Substitutions in a minibinder against an archaeal Arcadin 1 domain

A leucine on a helix of the target sits beside the open edge of a beta strand, presenting a hydrophobic side chain near backbone groups that a binder can pair with. The target is an Arcadin 1 domain-containing protein from a Thermoprotei archaeon, and the binder has 90 residues. All structures and effects described here come from computer prediction, and none is measured.

Target sequence: MTRLIFAPPLPLNAFQGKTISIKVRRLSIEELRHLVEQYKQHGVEIVNFIRHPSTVKLLNQLLGLNMQPSSELYQYQQGDIIIVVGLRRPVRGQEVEVKPEDLDVAIVEKVEVGS

Starting binder: SFNFFLDLFRFSDFELHVEFGDSDGHPMVIIRVKGDNVETARRYFNLFMRIFGGDESAKIKFNPKKKTVKVIVDDEDLYEEFEEYLSKYQ

The binder's first strand pairs with the target's edge: Phe14, Leu16, Val18 and Phe20 form backbone hydrogen bonds with target Val24, Ile22, Ile20 and Lys18, respectively. Its first helix lays Phe5, Leu6 and Phe9 against a hydrophobic patch around target Pro9. Each mutant is made from the running best, initially the starting binder, and compared with it.

Phe5Glu + Phe14His is predicted to diminish binding sharply. Binder Phe5 contacts target Leu10, Pro11, Leu12, Phe15 and Ile22, whereas glutamate reaches only the loop from Pro9 to Pro11. His14 keeps the contacts with target Val24. A charge probably suits this oily patch poorly, but the two effects are not separated.

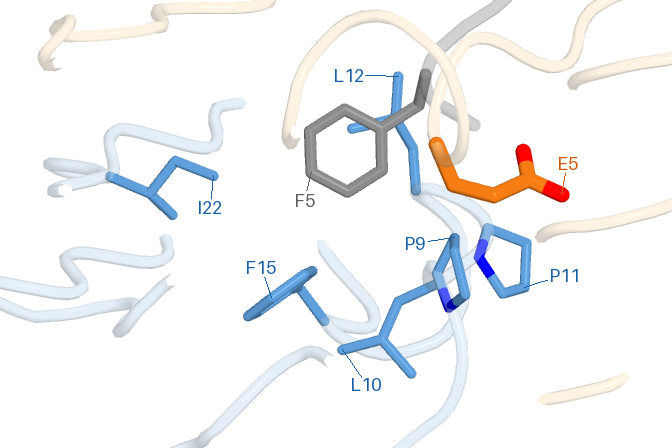
Phe5Glu near target Leu10, Leu12 and Phe15, with the old side chain gray, the new one orange and target residues blue. Throughout, dashed lines are the polar contacts of just the one model drawn; the text counts only contacts that most of the models share.

With Phe14Leu, computed binding goes down steeply. Leucine keeps the backbone bond to target Val24 but no longer rests against that residue, and binder His17 loses its hydrogen bond to target Ser21. Hydrophobic character alone appears insufficient here.

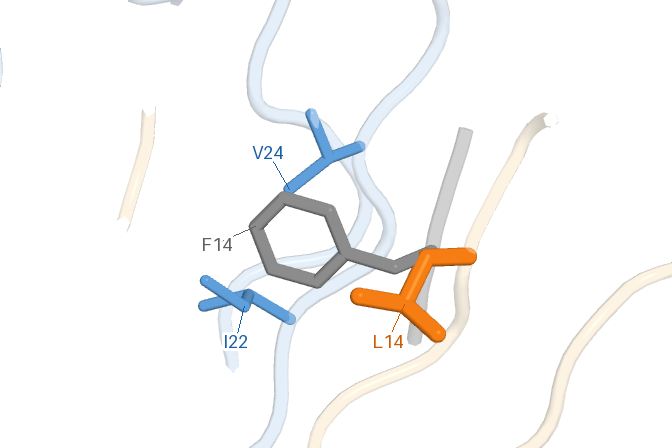
Phe14Leu with target Ile22 and Val24.

Phe9Leu + Phe14Leu comes out far behind in the prediction. Binder Phe9 lies against target Pro9, Val24 and Val84, while leucine finds no lasting contact, and binder Phe5 also loses part of its packing. Phe14Leu is costly alone, so the share due to position 9 is unclear.

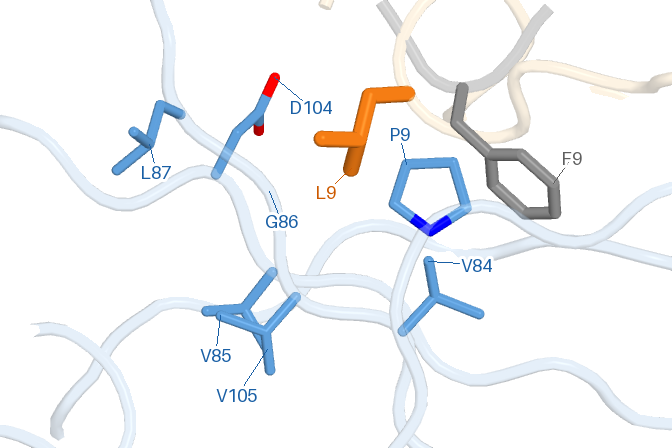
Phe9Leu with target Pro9, Val84 and Asp104.

Leu16Phe is predicted to diminish binding greatly. The ring keeps the backbone bond and packing with target Ile22 and adds a contact with target Leu12. These contacts do not explain the loss, though the larger side chain may crowd the interface.

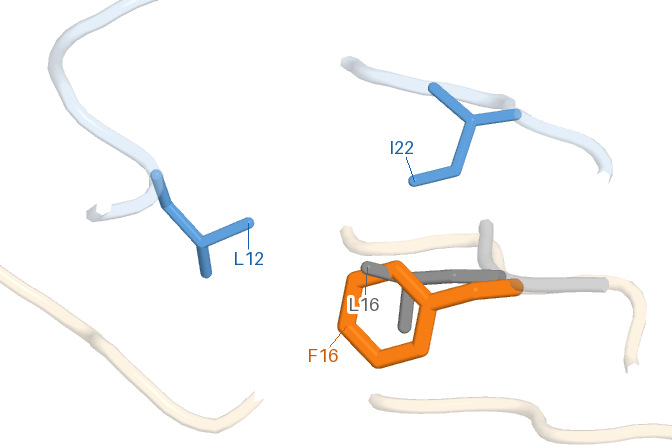
Leu16Phe with target Leu12 and Ile22.

For Phe14His alone, computed binding goes down by a wide margin. Histidine retains both interactions with target Val24, but binder Phe5 loses target Leu10, Phe15 and Ile22. The smaller, polar ring may support the neighbouring helix less well, and the earlier double mutant could have fallen behind without Phe5Glu.

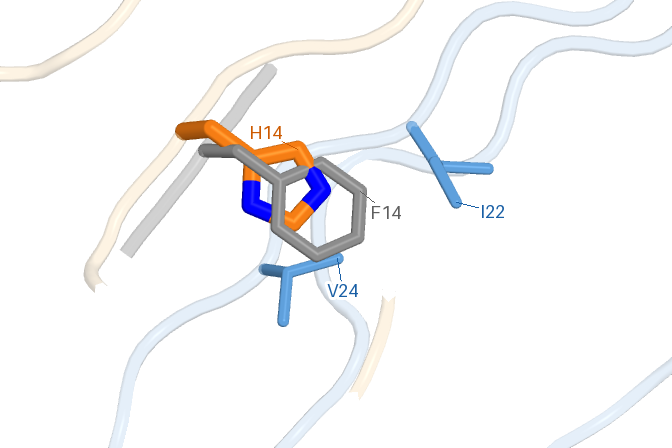
Phe14His with target Ile22 and Val24.

Val18Pro comes out behind in the prediction. The packing against target Leu12 and the backbone bond to target Ile20 both disappear, and the binder sits differently. Proline lacks an amide hydrogen, which likely interrupts the strand pairing.

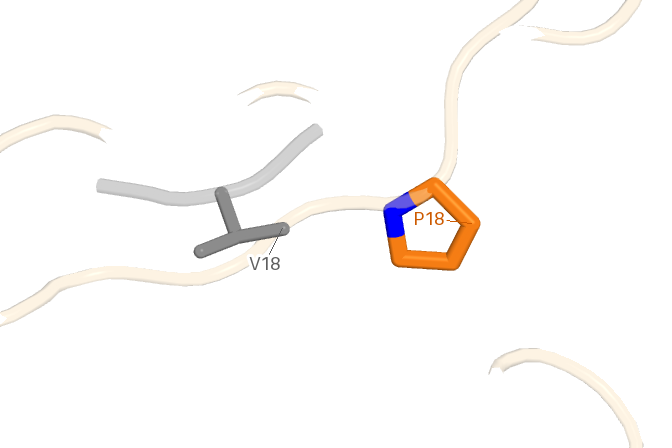
Val18Pro, with the old binder overlaid on the new pose.

Gln90Leu leaves predicted binding about level and is not kept. The binder's terminal residue trades a marginal contact with target Gln75 for a backbone bond to target Leu10. The binder shifts and its Phe5 loses packing, so gain and loss may cancel.

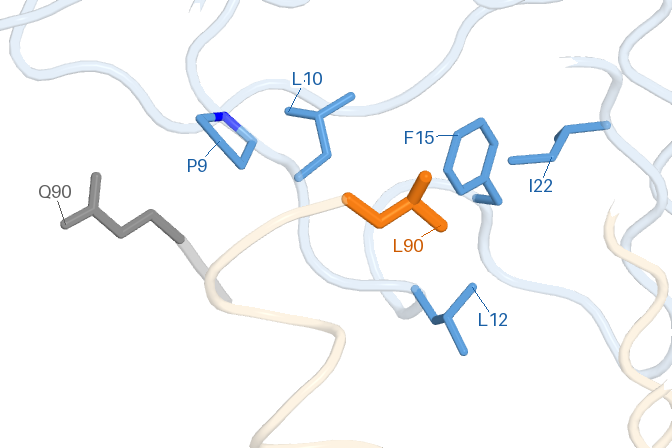
Gln90Leu near target Leu10 and Leu12, with the old binder overlaid on the new pose.

Ser12Gly is predicted to boost binding and becomes the running best. Either residue only grazes target Arg26. Binder Phe9 gains target Asp104 and loses Val24, while binder Phe5 loses target Leu12 and Phe15. Glycine's backbone freedom may ease the turn between helix and strand, letting the helix settle differently.

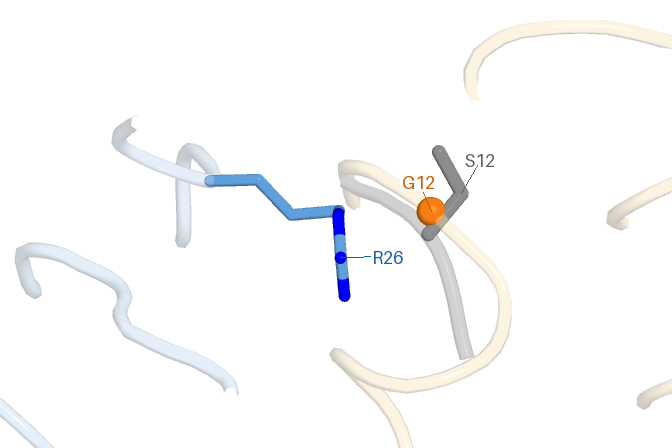
Ser12Gly with target Arg26.

With Phe5Ala + Leu6Lys, computed binding goes down. Alanine only brushes target Pro9, which the ring had packed against, while Lys6 moves closer to it than leucine did. The binder shifts and its Phe9 leaves target Asp104. Loss of the ring is a plausible cause, though it is not isolated.

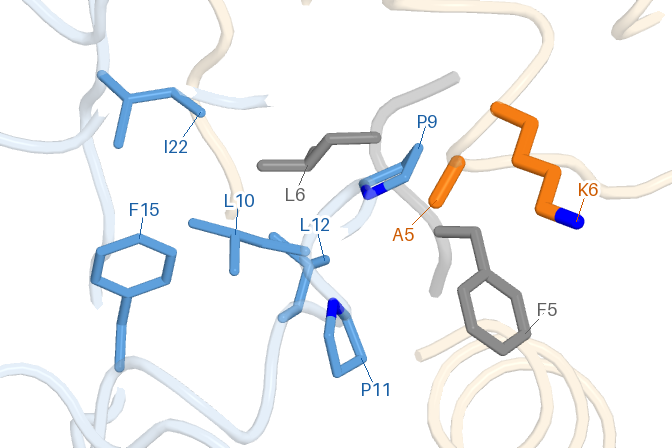
Phe5Ala + Leu6Lys with target Pro9, Leu10 and Pro11.

Gly12Glu comes out behind in the prediction. Glutamate forms no salt bridge with the nearby target Arg26, and binder Phe9 loses target Val84. Glycine thus outranks both serine and glutamate, consistent with a turn that benefits from flexibility.

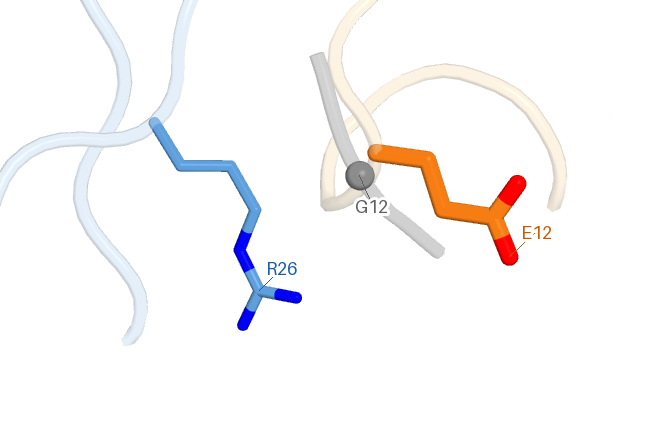
Gly12Glu with target Arg26.

Leu6Glu + Phe14Asn is predicted to diminish binding. Glu6 lies against target Pro9, and Asn14 keeps the interactions with target Val24. Binder Phe5 and Phe9 regain some earlier contacts, although Phe9 leaves target Asp104. The contacts give no clear explanation, but the result fits the other replacements of Phe14.

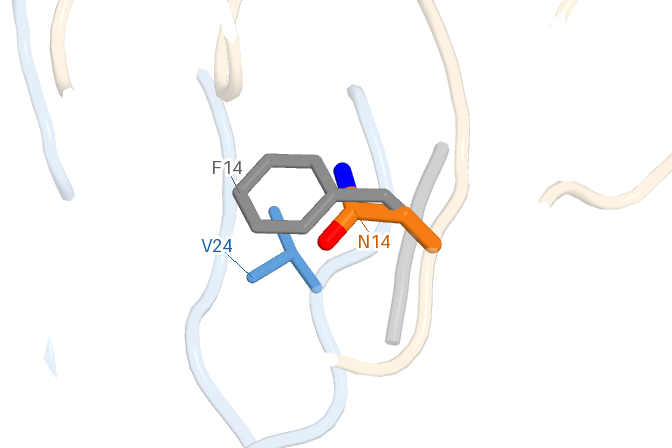
Phe14Asn with target Val24.

Computed binding hardly moves with Phe9Ala + Val18Arg, and the running best stays. Alanine gives up the ring's packing on target Val84 and Asp104 through Ala106. Arg18 preserves the strand pairing and adds hydrogen bonds to target Asn13 and the backbone of target Leu12, Phe15 and Gly17. These gains may offset the lost packing.

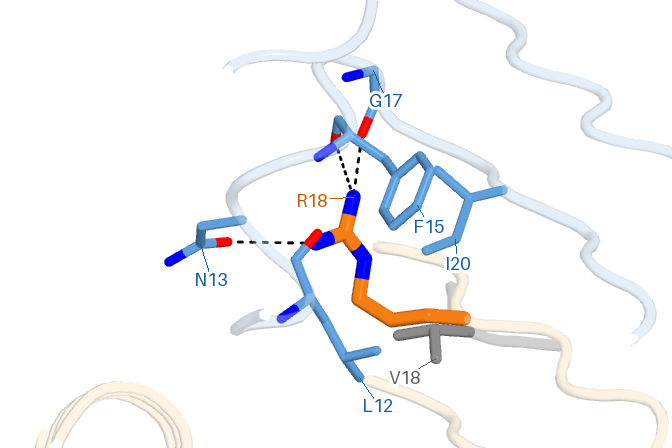
Val18Arg with target Leu12, Asn13, Phe15 and Gly17.

Phe9Gln + Lys88Val comes out ahead in the prediction and is carried forward. Glutamine keeps contact with target Asp104 and Ala106 and hydrogen-bonds to both the side chain and backbone of Asp104, which a phenyl ring cannot do. Val88 only skims target Pro11, but nearby binder Leu86 gains a backbone bond to target Leu12, and binder Tyr89 meets target Pro11 and Leu73. Either substitution could be responsible.

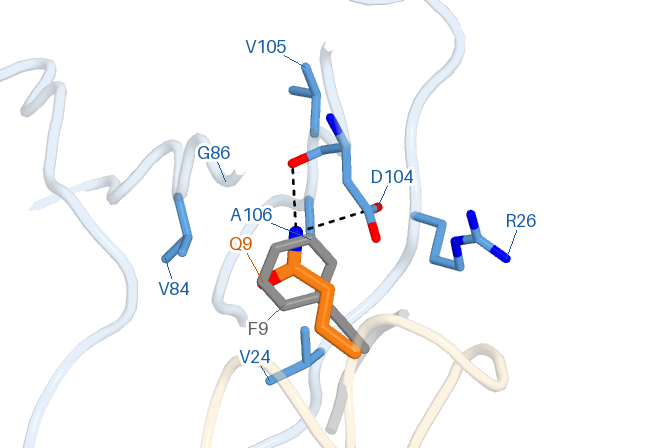
Phe9Gln with target Arg26, Val84, Asp104 and Ala106.

Leu86Gln is predicted to diminish binding. Both the packing and the backbone bond to target Leu12 are lost, and binder Tyr89 leaves target Leu73. A nonpolar side chain probably helps hold this end of the third helix against the target.

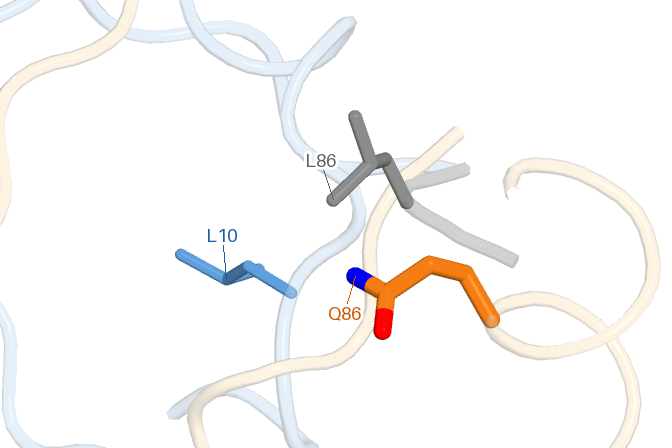
Leu86Gln near target Leu10, with the old binder overlaid on the new pose.

With Phe14Tyr, computed binding goes down. The interactions with target Val24 persist, yet binder Leu86 loses its hold on target Leu12. The local contacts do not show why, but even an added hydroxyl appears unwelcome here.

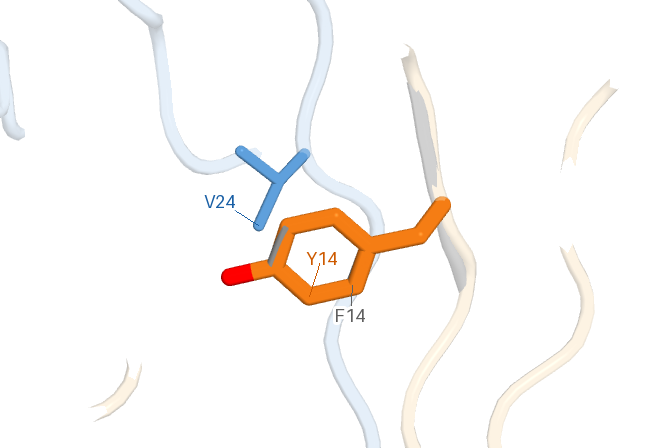
Phe14Tyr with target Val24.

Arg10Pro + Val18Ile comes out far behind in the prediction. Ile18 keeps the strand pairing and adds packing on target Ile20, and Pro10 meets target Asp104, which arginine only grazed. However, the binder shifts, its Asn3 and Phe5 leave target Pro9, and its Phe4 leaves target Leu12. Proline may distort the first helix, though neither substitution is tested alone.

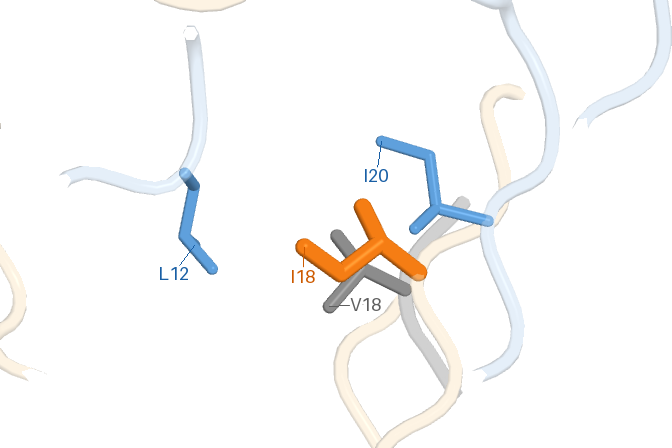
Val18Ile with target Leu12 and Ile20.

Leu6Lys + Ser87Gly is predicted to boost binding and becomes the running best. Lys6 stays against target Pro9 and adds a hydrogen bond to the backbone of target Leu87. Gly87 forms backbone bonds with target Leu12 and Asn13, perhaps because it can approach more closely than serine. Binder Val88 now contacts target Leu12, while binder Tyr89 loses target Pro11 and Leu73. Leu6Lys also occurs in a mutant that falls behind, and neither substitution can be credited alone.

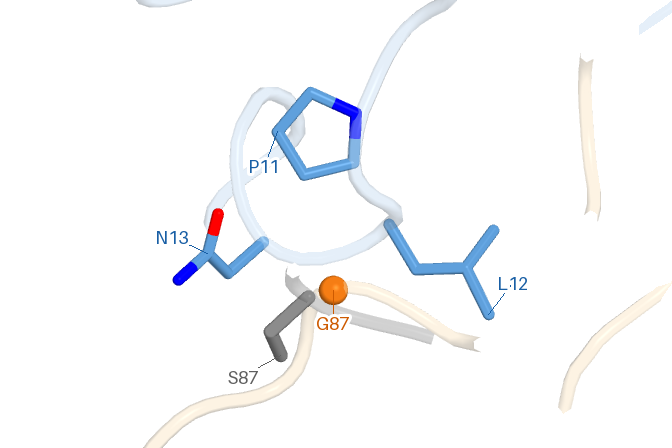
Ser87Gly with target Pro11, Leu12 and Asn13.

For Gln9Val + Phe14Gln, computed binding goes down sharply, and the running best stands. Neither position keeps a lasting target contact, so the hydrogen bonds to target Val84, Asp104 and Val24 vanish. Binder Gly87 also loses its backbone bonds, suggesting that the disruption spreads across the interface.

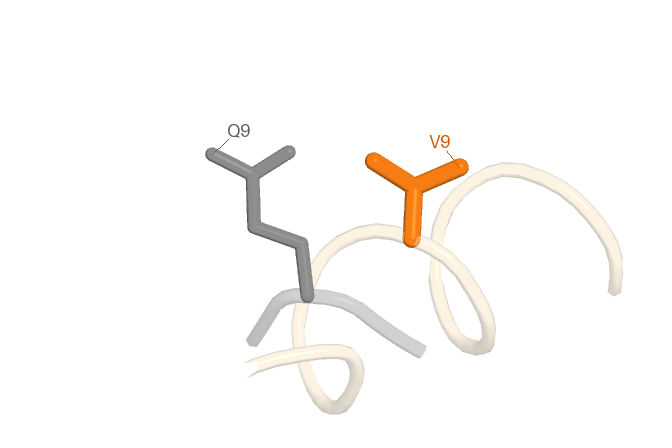
Gln9Val, with the old binder overlaid on the new pose.

The best design overall carries Leu6Lys + Phe9Gln + Ser12Gly + Ser87Gly + Lys88Val. It comes out far ahead of the starting binder in the prediction, and its interface is modelled with confidence.

Final binder: SFNFFKDLQRFGDFELHVEFGDSDGHPMVIIRVKGDNVETARRYFNLFMRIFGGDESAKIKFNPKKKTVKVIVDDEDLYEEFEEYLGVYQ

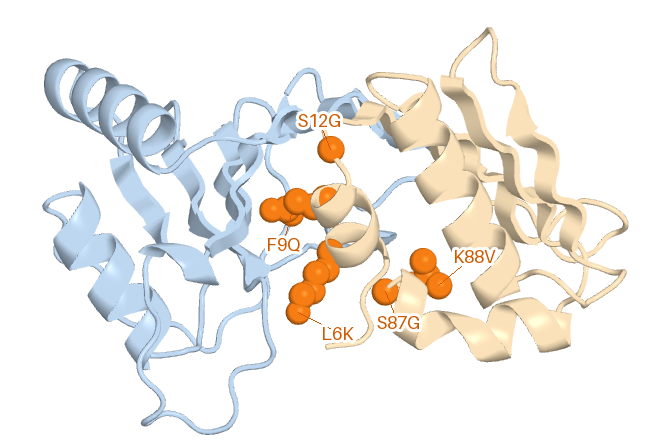
The final complex, with the target pale blue, the binder pale orange and side chains that differ from the start as orange spheres.

The predictions favor a binder strand paired with the target from Lys18 to Val24. Binder position 14 does best as phenylalanine, since every mutant replacing it falls behind. Position 16 prefers leucine to a larger ring, and position 18 needs an intact backbone amide, with arginine apparently tolerated as well as valine. Glycine suits the turn at position 12.

On the binder's first helix, the favored combination has Phe5 on the hydrophobic patch, with Lys6 and Gln9 hydrogen-bonding to the target backbone at Leu87, Val84 and Asp104. Around target Leu12, it has nonpolar Leu86 and Val88 flanking Gly87, whose backbone pairs with the target. The predictions argue against proline in the paired strand and glutamine at position 86 and, less firmly because these occur only in double mutants, against proline in the first helix or a small or charged residue at position 5.